# Substitutions in an antibody Fv against a PPOX class F420-dependent enzyme

Our target is an archaeal PPOX class F420-dependent enzyme: MCYCKAAKMGMIREKVETFGFTENEMRYIMERRLGRIALVSNNQPHIVPITYEFDGSFFYLSGWNVEYGPSFCEVREKNNVTLLIDDLTSATLWVPRGIEIIGEAETIEKGDFQYMKITPRGKNSWGF

Our starting antibody Fv, with VH and VL each numbered sequentially: VH: EVQLVQSGAEVKKPGESLKISCKGSGYTFTDYYIGWVRQMPGKGLEWMGYIYPKVNYTRYSEKFKVQVTISADKSISTAYLQWSSLKASDTAMYYCAREGRIITHPGVLEVWGQGTLVTVSS VL: DIVMTQTPLSLSVTPGQPASISCRSSQSLLLLNGNTYLHWYLQKPGQSPQLLIYEVSKRASGVPDRFSGSGSGTDFTLKISRVEAEDVGVYYCMQSIQAPYTFGQGTKVEIK

Every binding outcome here is computed from a predicted structure, and nothing is measured.

## 1. VL position 31

We begin with VL leucine 31 to proline, and predicted binding strength is lower than for the start, which remains the running best. Leu31, in CDR-L1, rests against target Leu34 and Thr51. The proline variant cannot be placed reliably, so we can only infer that its ring sacrifices this packing or distorts the loop.

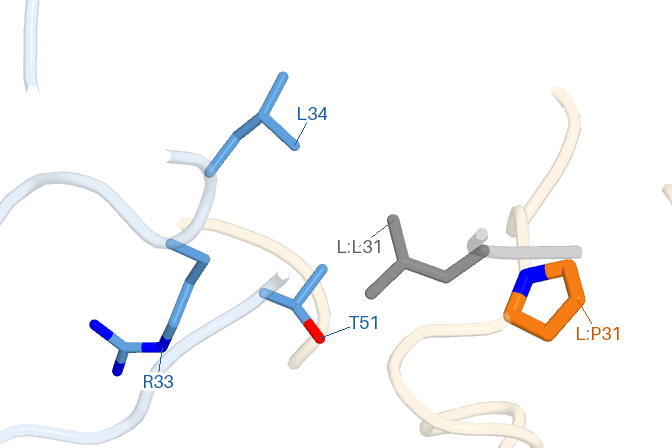
VL leucine 31 to proline, with the old side chain gray, the new one orange, and target Arg33, Leu34 and Thr51 blue. Here and below, any dashes link polar atoms that lie close in one sampled model; the text goes by what most predictions agree on, which may be fewer bonds.

## 2. VH position 57

When we change VH tyrosine 57 to phenylalanine, the modelled complex is tighter, and it becomes the running best. Either ring, in CDR-H2, lies against Arg27, Met30 and Glu31 on a target helix, so that packing needs no hydroxyl. Elsewhere, VL Asn33 loses a hydrogen bond to target Thr51. These contacts don't explain the gain.

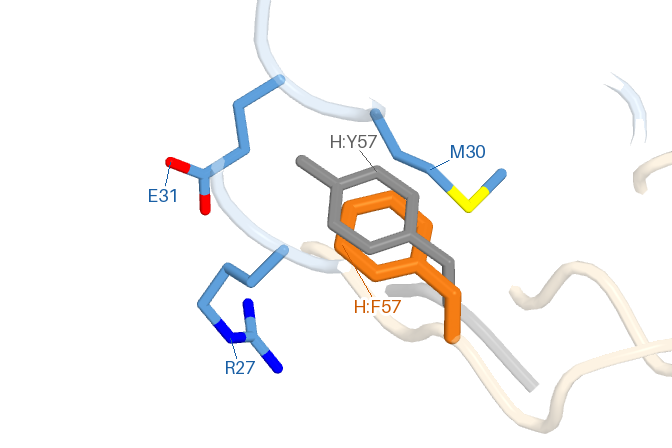
VH tyrosine 57 to phenylalanine, beside target Arg27, Met30 and Glu31.

## 3. VH position 52 and VL position 96

Modelling VH tyrosine 52 to proline with VL serine 96 to glycine suggests far poorer binding, and we keep neither. VH Tyr52 touches target Met30 and Asp55 and hydrogen-bonds to the latter's backbone, while the backbone of VL Ser96 bonds to target Arg33. The variant's placement is uncertain. Losing the ring could hurt, as could loosening CDR-L3 with glycine.

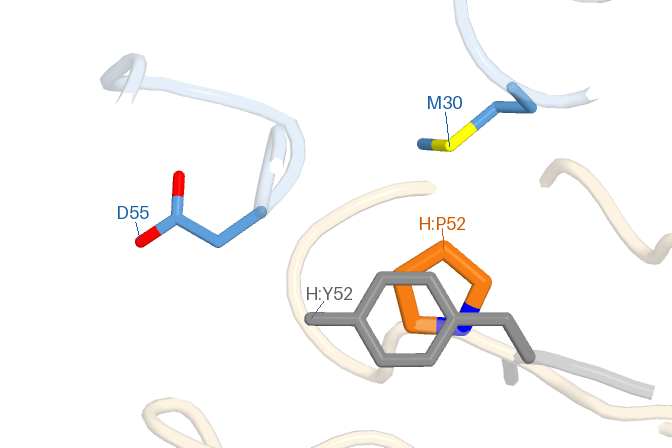
VH tyrosine 52 to proline, beside target Met30 and Asp55.

## 4. VH position 103

Now we change VH isoleucine 103 to valine. Predicted binding is about the same, so isoleucine stays. In CDR-H3, it meets target Tyr60 and Phe113, whereas valine meets target Tyr60 and Tyr115. Either branched side chain seems to suit this aromatic patch.

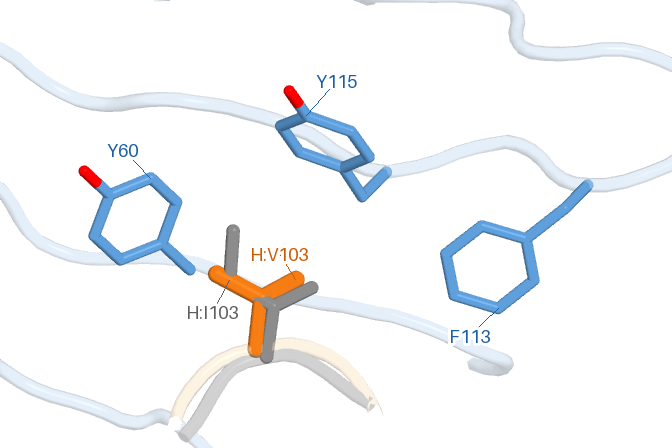
VH isoleucine 103 to valine, with target Tyr60, Phe113 and Tyr115.

## 5. VL position 35

With VL asparagine 35 to arginine, the binder is predicted to outperform the running best, and takes its place. Asparagine has no lasting contact with the target, but arginine hydrogen-bonds to target Ser62, probably thanks to its longer reach. VH Thr104 also gains contact with target Phe113.

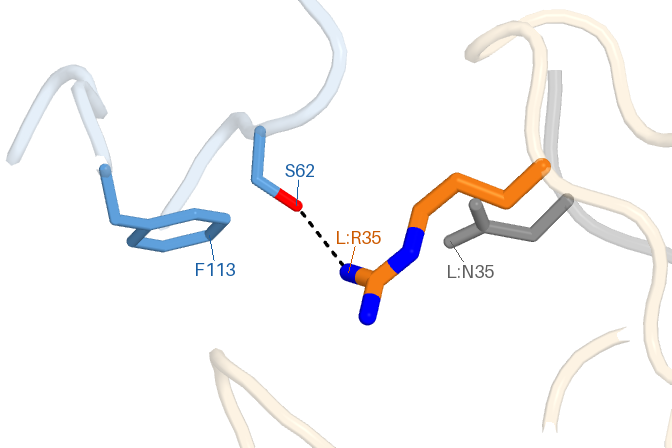
VL asparagine 35 to arginine, near target Ser62 and Phe113.

## 6. VH positions 52, 101 and 102

Next come three VH substitutions: tyrosine 52 to phenylalanine, arginine 101 to aspartate and isoleucine 102 to leucine. Computed binding strength is higher than for the running best, and all three carry forward.

Consider the charges. VH Arg101 sits near target Lys110, positive beside positive, and aspartate turns that into a salt bridge. Meanwhile, VH Phe52 keeps its packing but cannot hydrogen-bond to target Asp55, and VH Leu102 touches target Asp55 but no longer Glu53. Backbone hydrogen bonds also appear from VH Thr58 to target Arg27 and from VH Ile103 to target Tyr115. The salt bridge is an appealing explanation, but this step doesn't isolate it.

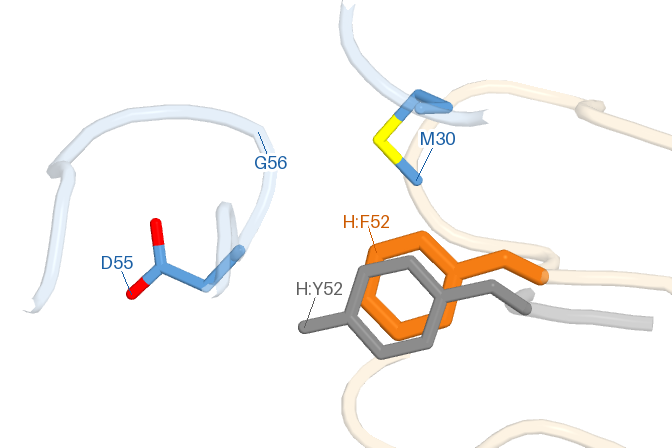
VH tyrosine 52 to phenylalanine, with target Met30, Asp55 and Gly56.

## 7. VH position 102 and VL position 35

When we introduce VH leucine 102 to isoleucine and VL arginine 35 to glutamate, the predicted complex is weaker, so we drop the pair. Either isomer at VH 102 touches target Asp55. VL Arg35 grazes target Tyr115, whereas glutamate finds no stable partner, and VH Ile103 loses its backbone bond to that tyrosine. We might suspect the charge reversal, though it isn't tested alone.

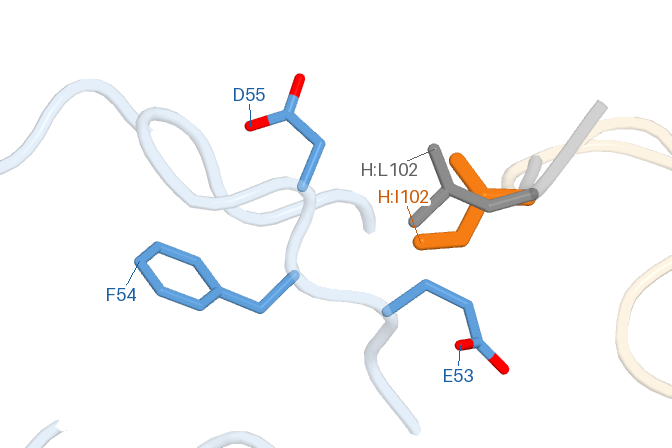
VH leucine 102 to isoleucine, near target Glu53, Phe54 and Asp55.

## 8. VL position 56

Modelling VL valine 56 to alanine suggests essentially unchanged binding, and valine stays. Neither side chain at this CDR-L2 position holds a contact with the target, which probably explains the tie, even though VL Arg35 gains a hydrogen bond to target Tyr115.

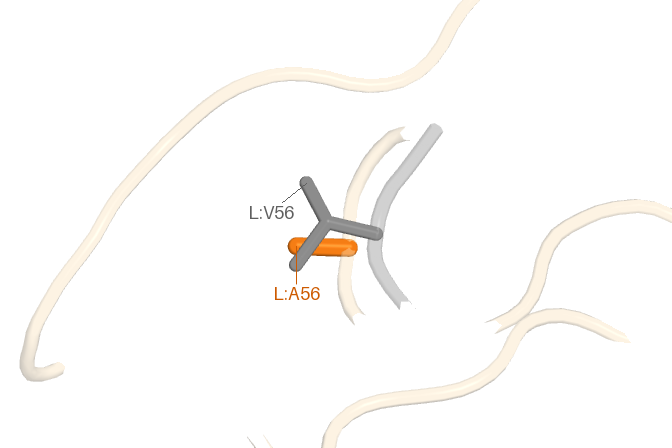
VL valine 56 to alanine, with no target residue close enough to draw.

## 9. VH position 57 and VL position 97

We change VH phenylalanine 57 to methionine and VL isoleucine 97 to tyrosine. Predicted binding declines, and neither is retained. Methionine reaches target Arg27 and Met30 but misses Glu31, while VL 97 keeps its backbone bond to target Arg33. A flexible chain may cover the helix less well than a ring, though the bulky tyrosine could also contribute.

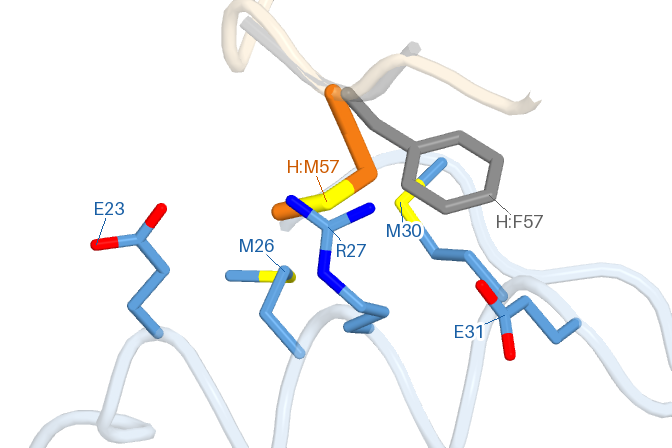
VH phenylalanine 57 to methionine, with target Arg27, Met30 and Glu31.

## 10. VH position 102 and VL position 31

With VH leucine 102 to proline and VL leucine 31 to histidine, the binder is expected to underperform the running best, which stands. Proline gives up target Asp55 and only brushes Glu53. Histidine still meets target Thr51, but its neighbours suffer: VL Leu32 loses target Pro49 and Ile50, and VL Asn33 loses target Thr51. Either substitution may shift how the loops sit.

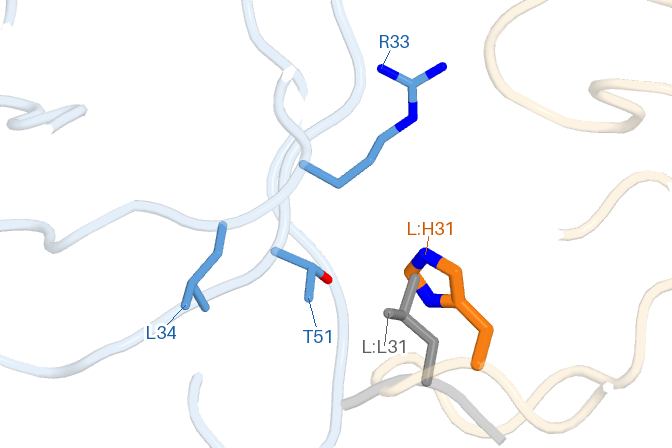
VL leucine 31 to histidine, beside target Arg33, Leu34 and Thr51.

## 11. VH position 57

For VH phenylalanine 57 to tyrosine, predicted binding strength is about level with the running best, so phenylalanine stays. Both rings cover target Arg27, Met30 and Glu31, although VH Thr58 loses its backbone bond to that arginine. Compare step 2: phenylalanine's advantage apparently depends on the surrounding design.

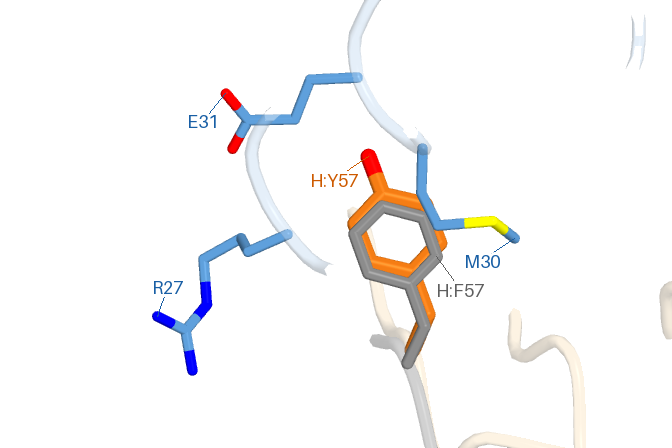
VH phenylalanine 57 to tyrosine, near target Arg27, Met30 and Glu31.

## 12. VH position 55

When we introduce VH valine 55 to isoleucine, the modelled complex is about as tight as before, and we keep valine. The larger side chain adds target Met30 to the existing contact with target Met26, but VH Arg59 loses its hydrogen bond to the backbone of target Glu31. Perhaps these effects cancel.

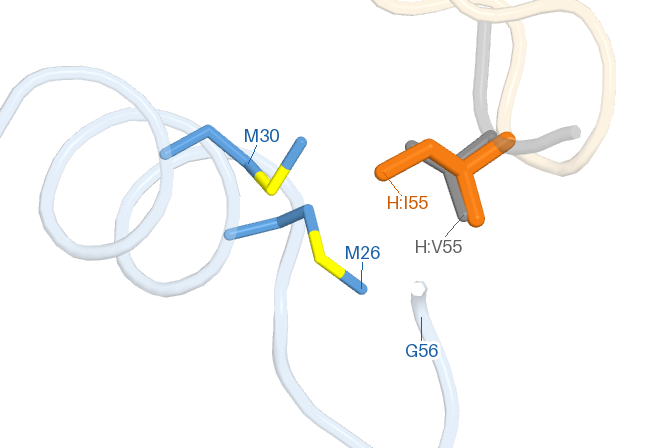
VH valine 55 to isoleucine, with target Met26, Met30 and Gly56.

## 13. VH positions 54 and 103

Modelling VH lysine 54 to tyrosine with VH isoleucine 103 to tryptophan suggests much poorer binding, and both are dropped. Tyrosine trades lysine's hydrogen bond to the backbone of target Asp55 for one to target Ser57, and touches target Gly56. Tryptophan keeps target Tyr60, Lys110 and Tyr115 and adds Ile12, but loses the backbone bond to Tyr115. Its bulk may displace the loop, though we cannot separate the two substitutions.

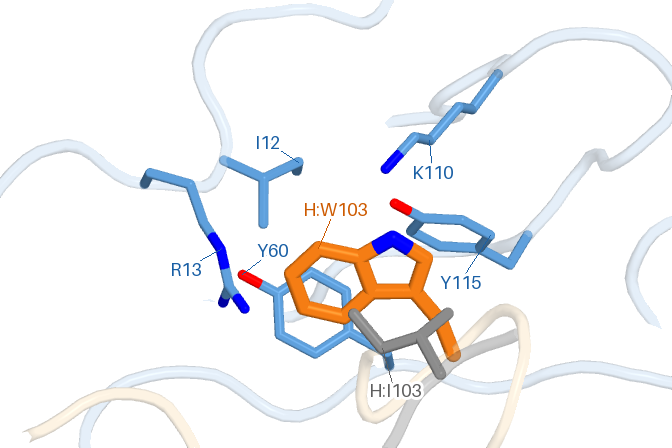
VH isoleucine 103 to tryptophan, among target Ile12, Tyr60, Lys110 and Tyr115.

## 14. VH positions 52 and 102

We change VH phenylalanine 52 to tyrosine and VH leucine 102 to isoleucine. Predicted binding improves, giving a new running best. The hydroxyl restores the hydrogen bond to the backbone of target Asp55, a residue that isoleucine touches just as leucine does. VL Leu31 also gains contact with target Arg33, and VL Arg35 with target Phe113.

Notice that this undoes two substitutions from step 6. Only VH Asp101 now separates us from the lower-ranked design of step 5, which supports the salt bridge explanation.

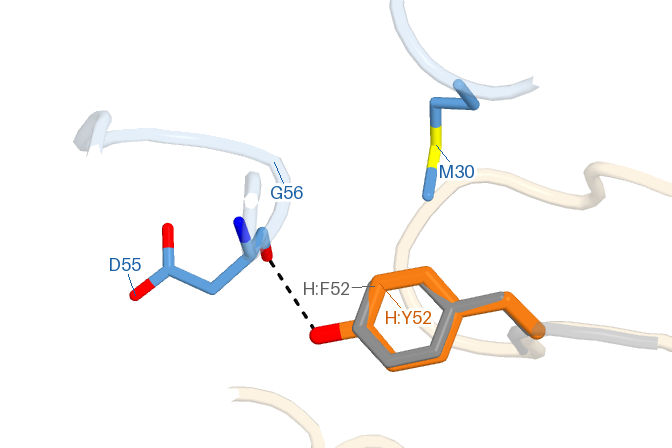
VH phenylalanine 52 to tyrosine, beside target Met30, Asp55 and Gly56.

## 15. VH position 102

With VH isoleucine 102 to asparagine, the binder is predicted to perform like the running best, so isoleucine remains. Isoleucine leans on target Asp55, while asparagine only skims target Glu53, Phe54 and Asp55. Hydrophobic contact with this acidic stretch apparently adds little.

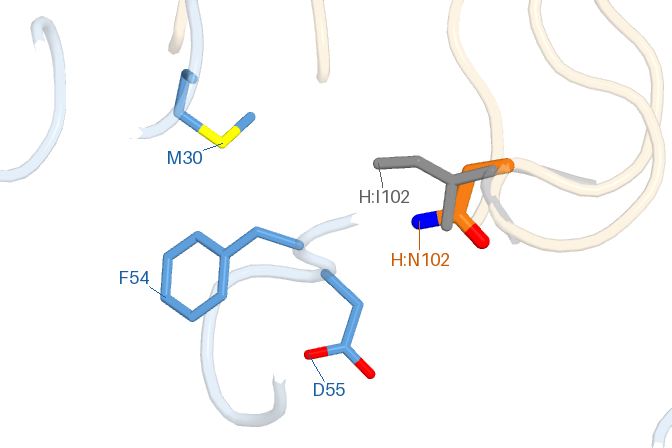
VH isoleucine 102 to asparagine, near target Met30, Phe54 and Asp55.

## 16. VH positions 59 and 103

For VH arginine 59 to serine with VH isoleucine 103 to phenylalanine, computed binding strength is far lower, and the running best stands. Serine still hydrogen-bonds to target Glu31, but arginine's bond to that residue's backbone is gone. Phenylalanine loses target Glu53 and the backbone bond to target Tyr115. As in step 13, an aromatic residue at VH 103 accompanies a large decline, again alongside another substitution.

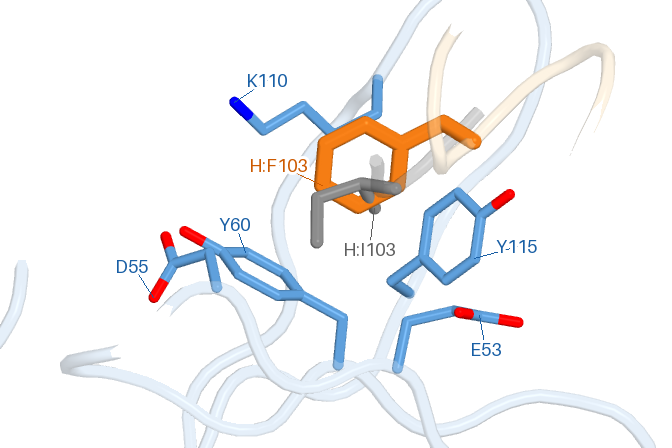
VH isoleucine 103 to phenylalanine, among target Glu53, Tyr60, Lys110 and Tyr115.

## 17. VH position 55 and VL positions 32 and 35

When we combine VH valine 55 to isoleucine, VL leucine 32 to tyrosine and VL arginine 35 to valine, the predicted complex is weaker, and none is kept. VH 55 retains its contacts, and VL Tyr32 extends from target Pro49, Ile50 and Thr51 to Gly63 and Trp64. But VL Val35 loses target Phe113 and Tyr115, and the hydrogen bonds of VH Arg59 and Ile103 disappear. Losing arginine's reach would fit step 5, though the other substitutions may share the blame.

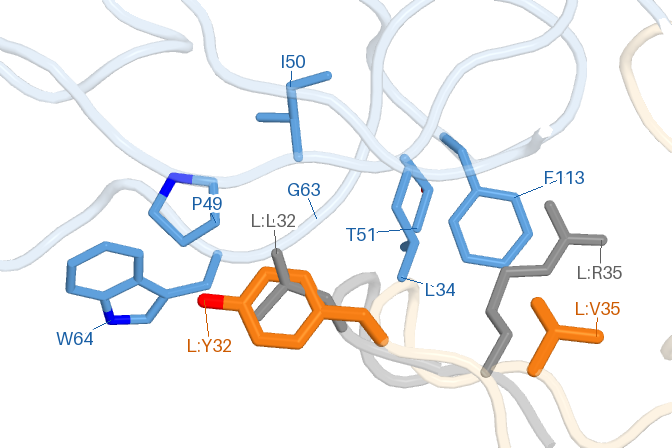
VL leucine 32 to tyrosine and VL arginine 35 to valine, with target Pro49, Ile50, Thr51, Gly63, Trp64 and Phe113.

## What this target wants

The overall best is the design from step 14, predicted to bind far better than the start. It differs by VH Phe57, VH Asp101 and VL Arg35.

Its sequence is: VH: EVQLVQSGAEVKKPGESLKISCKGSGYTFTDYYIGWVRQMPGKGLEWMGYIYPKVNFTRYSEKFKVQVTISADKSISTAYLQWSSLKASDTAMYYCAREGDIITHPGVLEVWGQGTLVTVSS VL: DIVMTQTPLSLSVTPGQPASISCRSSQSLLLLNGRTYLHWYLQKPGQSPQLLIYEVSKRASGVPDRFSGSGSGTDFTLKISRVEAEDVGVYYCMQSIQAPYTFGQGTKVEIK

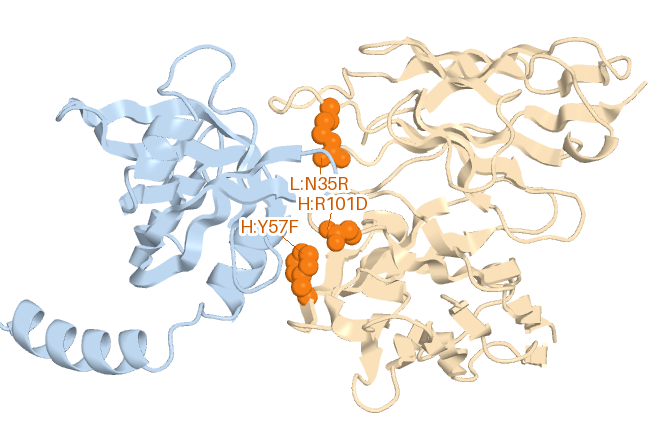
The whole final complex, with the target pale blue, the binder pale orange and side chains that differ from the start as orange spheres.

Around the target's helix, the predictions favor aromatic rings: phenylalanine or tyrosine at VH 57, and tyrosine at VH 52, where it also bonds to the backbone of target Asp55. VH Arg59 adds a bond to the backbone of target Glu31.

Along the target's strands, they favor aspartate at VH 101 opposite target Lys110, a compact branched residue at VH 103 against target Tyr60 and Tyr115, and a long hydrogen-bond donor, arginine, at VL 35. VL Leu31 and Leu32 cover the region around target Thr51, and the backbones of VL 96 and 97 hold target Arg33. There is some latitude at VH 55, VH 102 and VL 56.

The predictions disfavor arginine facing target Lys110 and proline at VL 31. With less certainty, because the substitutions come in combinations, they also argue against proline at VH 52 or 102, methionine at VH 57, large aromatics at VH 103, and glutamate or valine at VL 35.